The target was an archaeal DUF460 domain-containing protein: MSADLTRAAASVVQRGDGGTIVGIDSGATTAYAALDLDGNLLAMESRKNWGKGDFLRRLERWTPLIVASDTNPPLKFAKKVAATFNARLFAPPRSLTHREKCRITSDYGYGNTHERDALAAALKAYHTTAANKMRQVKRRFGTREAQERVMRGERMASL

The starting minibinder was: MTVLERVRELAEQGNYKEAAYYIYSHTLEAYEEGDPEVVRRLQRLANLYNSKGPRAFREELERI

Co-folded model of the target and the binder:
């Protein structure tokens, strides 16, 4: 995730057309959940027998930057989607368990378990990306003070 | 019926979780209705349900 995602841009105007994190669960029912880069849920949809071309066309509006799977190794279709959008592919270090997915998504309404699984993947990718942003601050600025300020919620551009 | 009108209808029935889900599942349809500020407020509304619950959702909806 680029360090150029700055507080100044976020604090002035909230844009609904920026890049997204998209979690995917594929099978007989295919689902996605799209988050903005601040972790806010934008959309969540599923369809039985969703044609792959139609699914990709549906995602075009969201400009996926990260495509997330809830399994490791990642779903084959998630890999295809990531390649199609030139997005980074995310997989958790271990496949998420049923219990973990329920916990991660506990504050959300979803229409079925496929949407829950897609949402869990997206949320896991978001939370891991936030951790990576902290590591990037440490690497770029090299000070404990900068890391502590970001942990308190200060944006990297303010350092 | 617009997405916003359906959200209001569900909320009037006390179906706040269903209203939040309706927003997420119809976001692209809301964009096609042509007012991106309405979409932004709907997305904020649905996220407010998730973070603060049905009372906060209802109060914010009344401001739209």
């Amino acid at each position: 995730m680029s360090a150029d995602l700055t507080r100044a841009a976020a604090s002035v105007v909230q844009r609904g057309d920026g890049g997204t994190i998209v979690g995917i669960d594929s099978g007989a029912t295919t689902a996605y959940a799209a988050l903005d880069l601040d972790g806010n849920l934008l959309a969540m949809e599923s369809r039985k027998n969703w044609g792959k071309g139609d699914f990709l066309r549906r995602l075009e509006r969201w400009t996926p930057l990260i495509v997330a799977s809830d399994t490791n190794p990642p779903l084959k279709f998630a890999k295809k989607v990531a390649a199609t959008f030139n997005a980074r592919l995310f997989a958790p270090p271990r496949s998420l368990t049923h219990r973990e997915k329920c916990r991660i998504t506990s504050d959300y309404g979803y229409g079925n378990t496929h949407e829950r699984d897609a949402l869990a993947a997206a949320l896991k990718a978001y939370h891991t990306t936030a951790a990576n942003k902290m590591r990037q601050v440490k690497r770029r600025f090299g000070t404990r003070e900068a890391q502590e300020r970001v942990m308190r919620g200060e944006r990297m551009a303010s350092l | 019926m617009t997405v916003l009108e359906r959200v209001r209808e569900l909320a009037e029935q006390g179906n706040y979780k269903e209203a939040a889900y309706y927003i997420y599942s119809h976001t692209l349809e809301a964009y096609e209705e042509g007012d991106p500020e309405v979409v932004r407020r709907l997305q904020r509304l649905a996220n407010l349900y998730n973070s603060k619950g049905p009372r906060a959702f209802r109060e914010e909806l009344e401001r739209i």

The site comprised a target strand and its preceding loop (N40 to E45), a helix bearing R58, R61 and W62, and a loop (D107 to G111) leading toward E115. Binder helix 2 lay along the strand and reached both flanking regions, while helix 3 met target N40, L41 and Y108. All structures, and every judgement of whether binding rose, fell or held, were computed rather than measured. Each mutant was made from the best design so far, termed the parent.

## L28->E + N47->R

Binder L28 rested against target R58, R61 and W62, while binder N47 touched target N40 and hydrogen-bonded to the L41 backbone. The predicted call for this pair was worse binding, and the parent was retained. The glutamate formed salt bridges with target R15 and R61 but left W62, and the arginine lacked the backbone bond. Binder Y21 also lost target M44. The salt bridges apparently did not repay these losses, although neither edit was isolated.

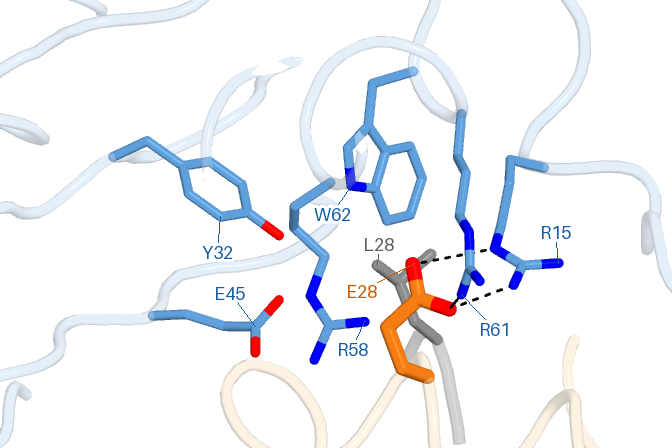
Binder L28->E near target R15, R58, R61 and W62, with the old side chain gray, the new one orange and target residues blue. These views use one predicted model apiece and draw its polar contacts as dashes; the text goes by what most predictions agree on, which may be fewer bonds.

## Y31->L + N47->S

Binder Y31 grazed target G16, R61 and W62, and binder N47 bonded to the backbone of target L41. Carrying both edits, the modelled complex appeared far less stable than the parent. The leucine contacted target V13, and the serine hydrogen-bonded to target N40 in place of L41. Serine may have been too short for the original bond, but removing the aromatic ring could also have contributed.

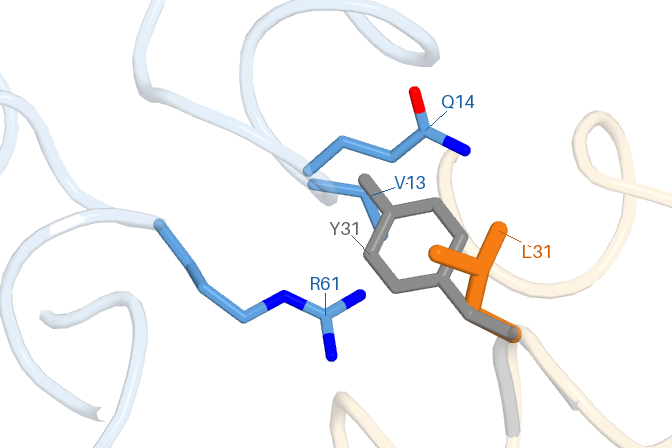
Binder Y31->L near target V13, Q14 and R61, with the old binder superimposed on the new pose.

## Y24->R

Binder Y24 lay over target L41, A43 and M44 and shared a backbone-to-backbone hydrogen bond with M44. With Y24->R, the predicted complex seemed much more loosely bound. Arginine preserved the backbone bond but packed against target L41 alone. A charged group was probably a poor match for this nonpolar patch.

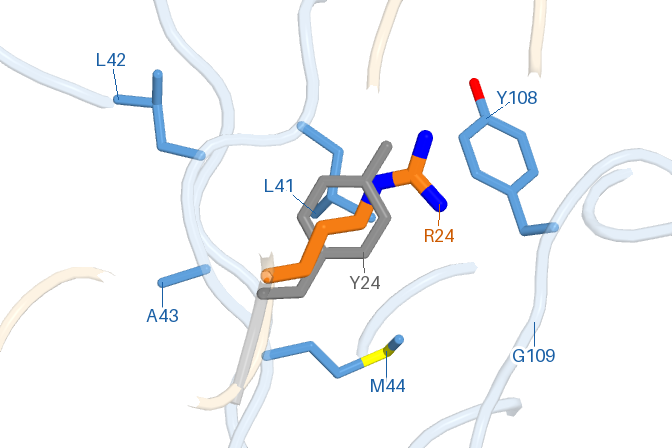
Binder Y24->R beside target L41, L42, A43 and M44.

## L28->Y

This edit replaced the binder leucine that touched target R58, R61 and W62. The mutant behaved computationally as a binder roughly equivalent to the parent and was not carried forward. Tyrosine kept both target arginines but lost W62, while binder Q43 gained packing and a backbone hydrogen bond at target L42. These changes may have offset each other.

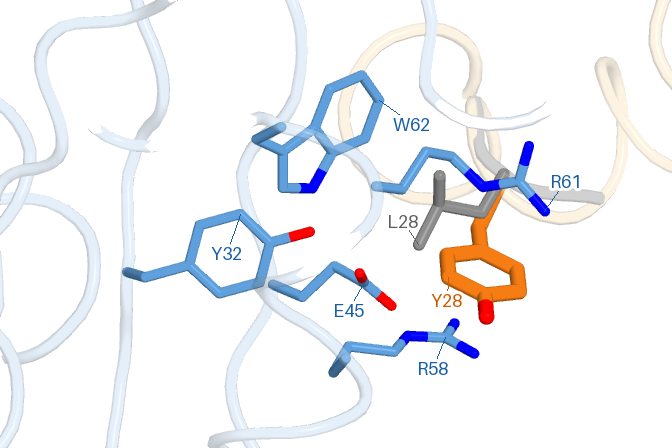
Binder L28->Y among target Y32, E45, R58, R61 and W62.

## L28->P

The same leucine, facing the target helix from within binder helix 2, was changed to proline. The expectation from modelling was that L28->P weakened binding. Proline touched target E45 and R58 but no longer R61 or W62, and binder Y21 lost target M44. Its short reach and tendency to distort helices were plausible causes.

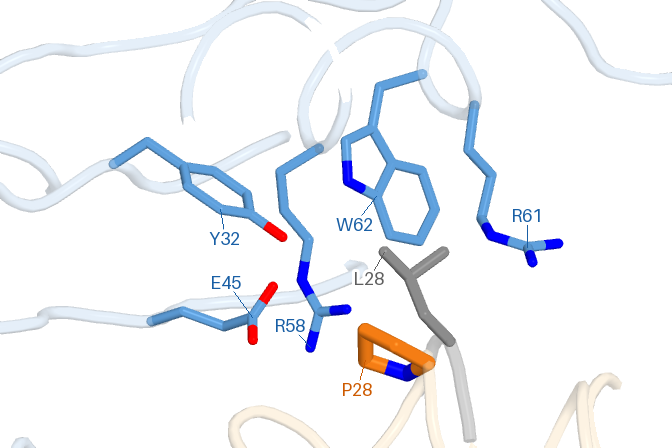
Binder L28->P with target E45, R58, R61 and W62.

## Y21->R + L28->D

Binder Y21 nestled against target M44, Y110, G111 and E115 and hydrogen-bonded to E115, while binder L28 covered the target helix. The computed call was far worse binding. The mutant could not be placed reliably on the target, so its contacts offered no explanation. Putting charges at two packing positions at once may have removed too much nonpolar surface.

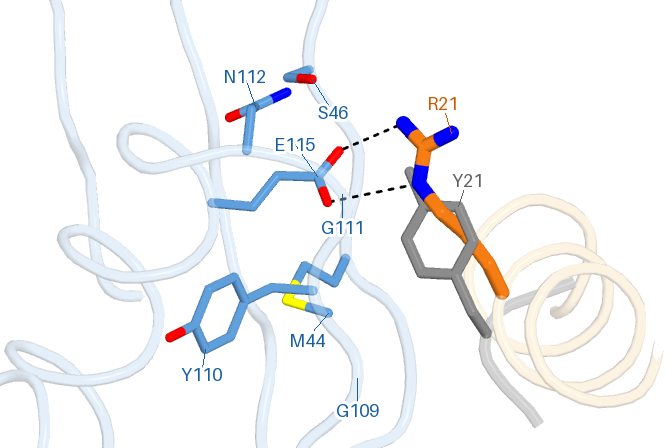
Binder Y21->R shown with target M44, Y110, G111 and E115.

## T27->Y

Binder T27 hydrogen-bonded to the backbone of target L42 and leaned on target W62. Carrying T27->Y, the complex was predicted to be far less stable than the parent. Its binding geometry was too uncertain to assign new contacts. One possibility was that the large ring could not fit where threonine had held its hydroxyl close to the strand.

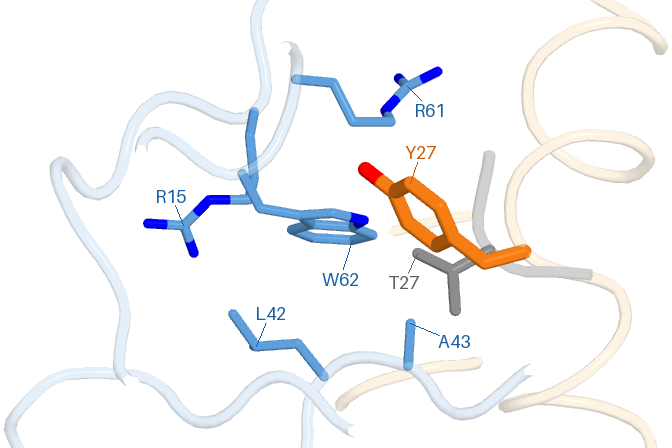
Binder T27->Y shown with target L42, A43 and W62.

## Y24->F

This edit removed the hydroxyl from the binder ring covering target L41, A43 and M44. With Y24->F, the modelled complex seemed more tightly bound, and the mutant became the parent. Phenylalanine retained packing against target L41 and A43 and the backbone bond to M44. No added contact explained the gain, but a wholly nonpolar ring may have been cheaper to bury.

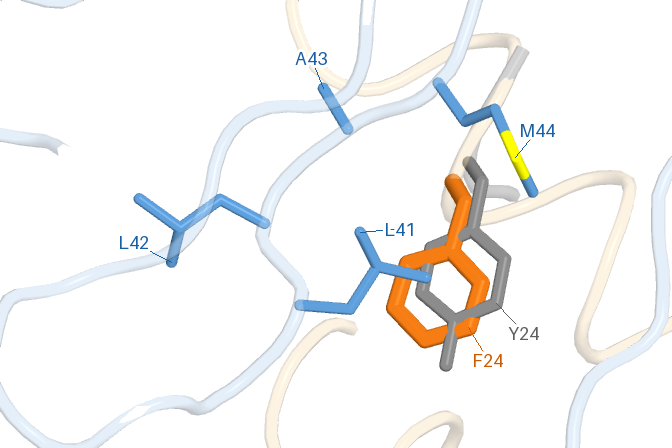
Binder Y24->F beside target L41, L42, A43 and M44.

## E37->S + N47->S

In binder helix 3, E37 had no lasting contact with the target, whereas N47 bonded to the backbone of target L41. The double mutant behaved in the predictions as a severely compromised binder. Binder S37 also lacked a steady partner, and S47 only brushed target N40 and L41, although binder F24 gained target L42. The missing hydrogen bond was the likelier cause, but an effect of E37->S could not be excluded.

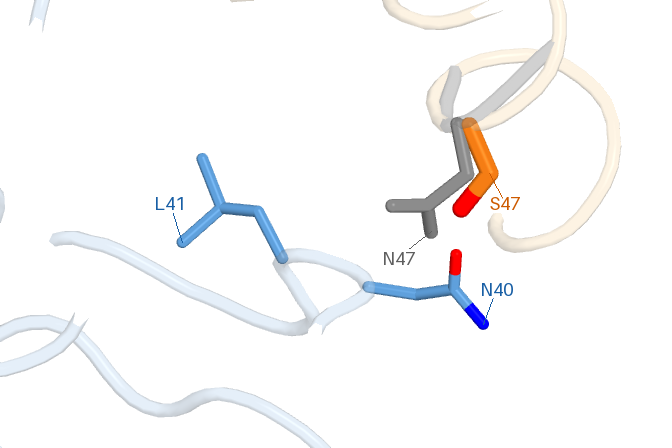
Binder N47->S near target N40 and L41, with the old binder overlaid on the new pose.

## T27->M

Methionine replaced the binder threonine that linked the target L42 backbone and W62. The edit was expected to weaken binding greatly. Methionine packed against both residues but made no hydrogen bond to the strand. Together with T27->Y, this suggested that the position needed a small hydroxyl-bearing side chain, for which added bulk was no substitute.

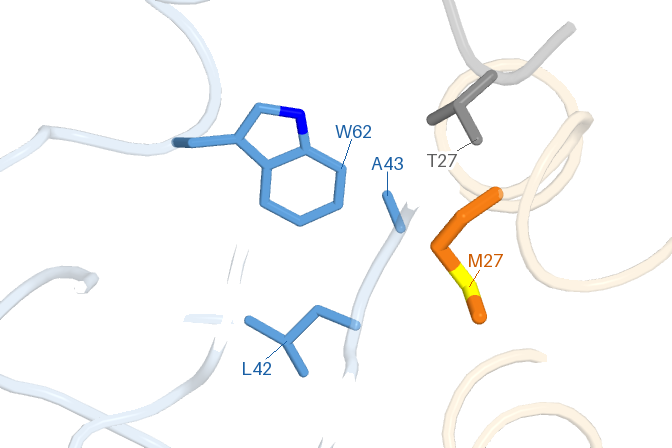
Binder T27->M with target L42, A43 and W62.

## Q43->E

Binder Q43, in helix 3, made only glancing contact with target L42 and W62. The predicted call for Q43->E was far worse binding. Glutamate still skimmed target L42, and binder Y31 gained target V13, changes too small to account for the result. Unlike glutamine, a charged glutamate cannot donate a side-chain hydrogen bond, and it may have been costly to shield from water beside the strand.

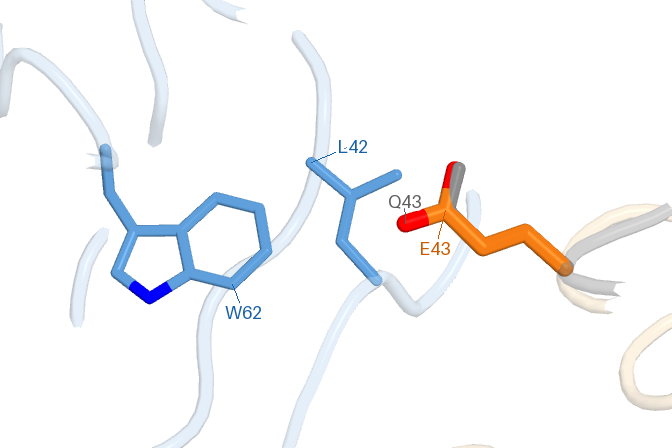
Binder Q43->E near target L42 and W62, with the old binder superimposed on the new pose.

## F24->M

Binder F24 covered target L41 and A43 and paired with the M44 backbone. Carrying F24->M, the computed complex appeared about as stable as the parent, so phenylalanine stayed. Methionine preserved those contacts and added target L42. Binder Q43 also gained packing and a hydrogen bond there, and binder N47 packed against target L41. The patch thus seemed to require nonpolar bulk, with or without a ring.

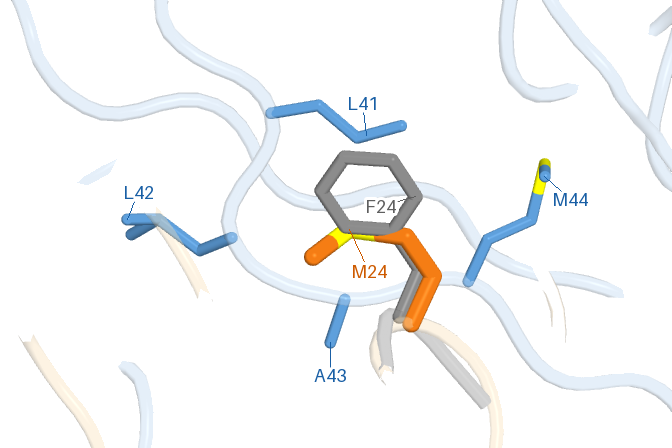
Binder F24->M beside target L41, L42, A43 and M44.

## E29->W + Y31->E

Binder E29 formed a salt bridge with target R58 while lying near the like-charged target E45, and binder Y31 rested on target W62. With both edits, the modelled complex seemed far more loosely bound. Tryptophan found no stable partner, and the new glutamate paired with target R61. Binder K17 and Y21 gained contacts with the target loop around G109, but Y21 lost target M44. The new salt bridge probably could not replace both the old one and the lost packing.

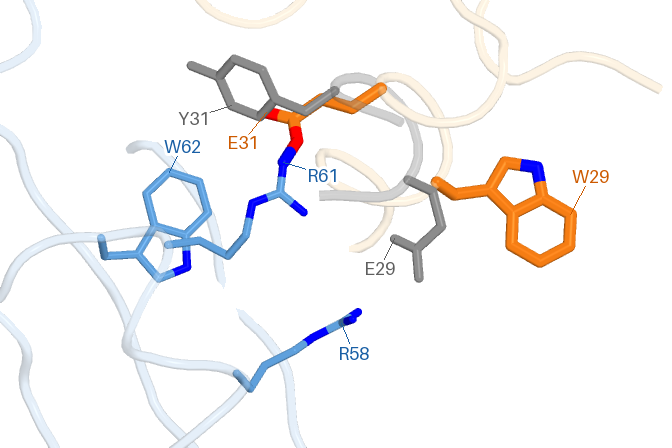
Binder E29->W + Y31->E with target R58, R61 and W62.

## K17->Q + L28->F

Binder K17 scarcely reached target G109, and binder L28 lay against target R58, R61 and W62. This mutant behaved computationally as an improved binder and became the parent. Glutamine settled against target G109, while phenylalanine kept all three of the leucine's partners and added target E45. Binder Q43 gained packing and a backbone bond at target L42. Binder E29 lost both its salt bridge to target R58 and its proximity to E45. Broader packing by the ring was a plausible cause, but the two edits were not separated.

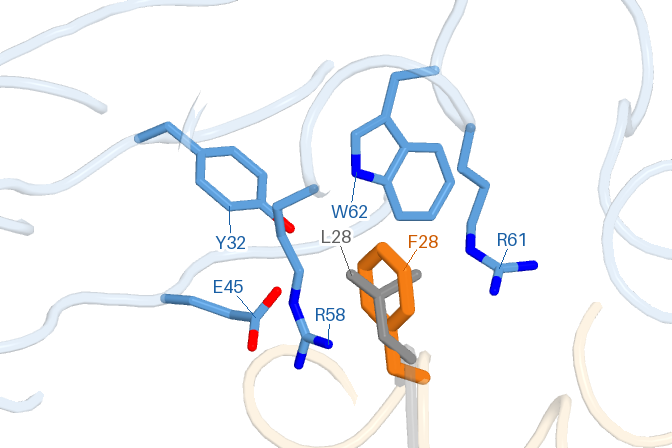
Binder L28->F among target Y32, E45, R58, R61 and W62.

## Y31->H + Q43->D

In the new parent, binder Y31 touched target R61, and binder Q43 bonded to the backbone of target L42. The pair of edits was predicted to weaken binding sharply. The binder adopted a different pose, with histidine against target G153 and aspartate lacking any persistent contact. As with Q43->E, an acid at position 43 may have been unfavorable, though the histidine could have shared responsibility.

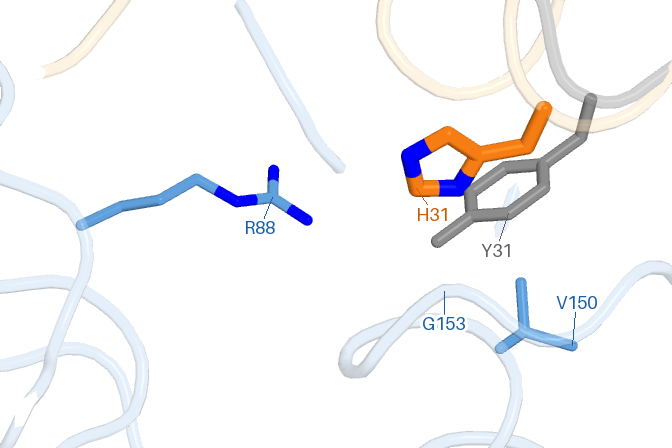
Binder Y31->H near target R88, V150 and G153, with the old binder overlaid on the new pose.

## F28->Y + Y31->M

Binder F28 spanned target E45, R58, R61 and W62, and binder Y31 also touched R61. The computed call was far worse binding, and the parent was retained. The new tyrosine hydrogen-bonded to the target R58 backbone but lost E45 and W62, while methionine contacted target R15, R61 and W62. The hydroxyl may have drawn the ring away from W62, a contact also absent in L28->Y. That earlier edit had been roughly neutral relative to leucine, so replacing binder Y31 may have mattered too.

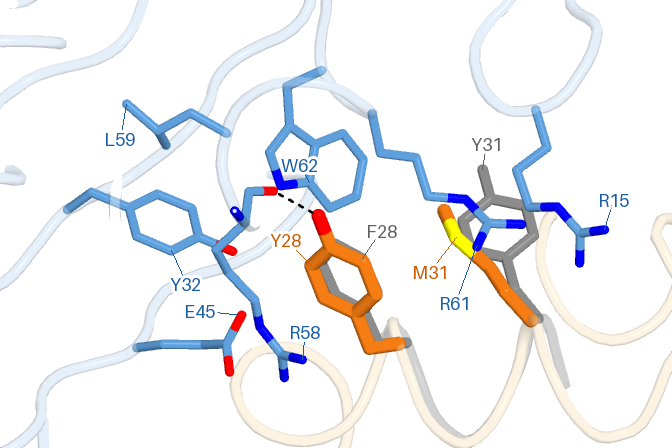
Binder F28->Y + Y31->M with target R15, E45, R58, R61 and W62.

## Final design and target preferences

The best design carried K17->Q + Y24->F + L28->F: MTVLERVRELAEQGNYQEAAYYIFSHTFEAYEEGDPEVVRRLQRLANLYNSKGPRAFREELERI

It was predicted to bind far better than the starting design, and its interface was modelled with confidence.

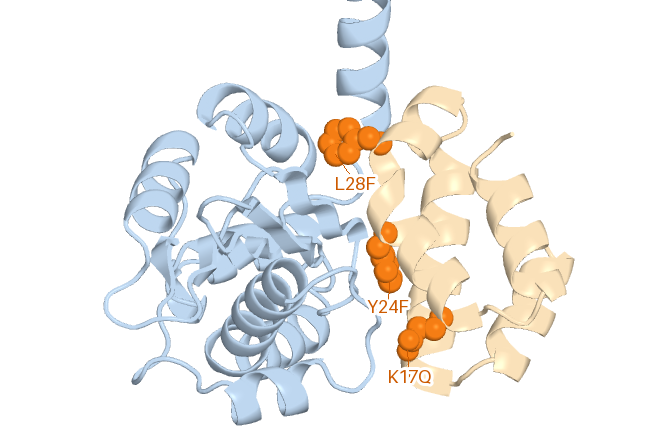
The whole final complex, with the target pale blue, the binder pale orange and side chains differing from the start as orange spheres.

The predictions favored a binder that combined nonpolar packing with hydrogen bonds to the target backbone. Binder N47 bonded to target L41, binder T27 and Q43 to target L42, and the backbone of binder residue 24 to target M44. A small threonine suited position 27, and neutral amides suited 43 and 47, although 47 was changed only in pairs. Position 24 favored a hydrophobic side chain, phenylalanine or methionine, over target L41 and A43. Position 28 did best with phenylalanine against the target arginines and W62, introduced together with glutamine at 17. Binder Y21 and Y31 supplied flanking aromatic contacts but were never edited alone, and binder N50, against target Y108, was untested.

The predictions disfavored arginine at binder position 24, bulky residues at 27, proline at 28 and acids at 43. Double mutants with an acid at 28, or without Y21, Y31 or N47, also fared poorly. Although the target helix carried two arginines, neither mutant that formed a new salt bridge there was predicted to bind better.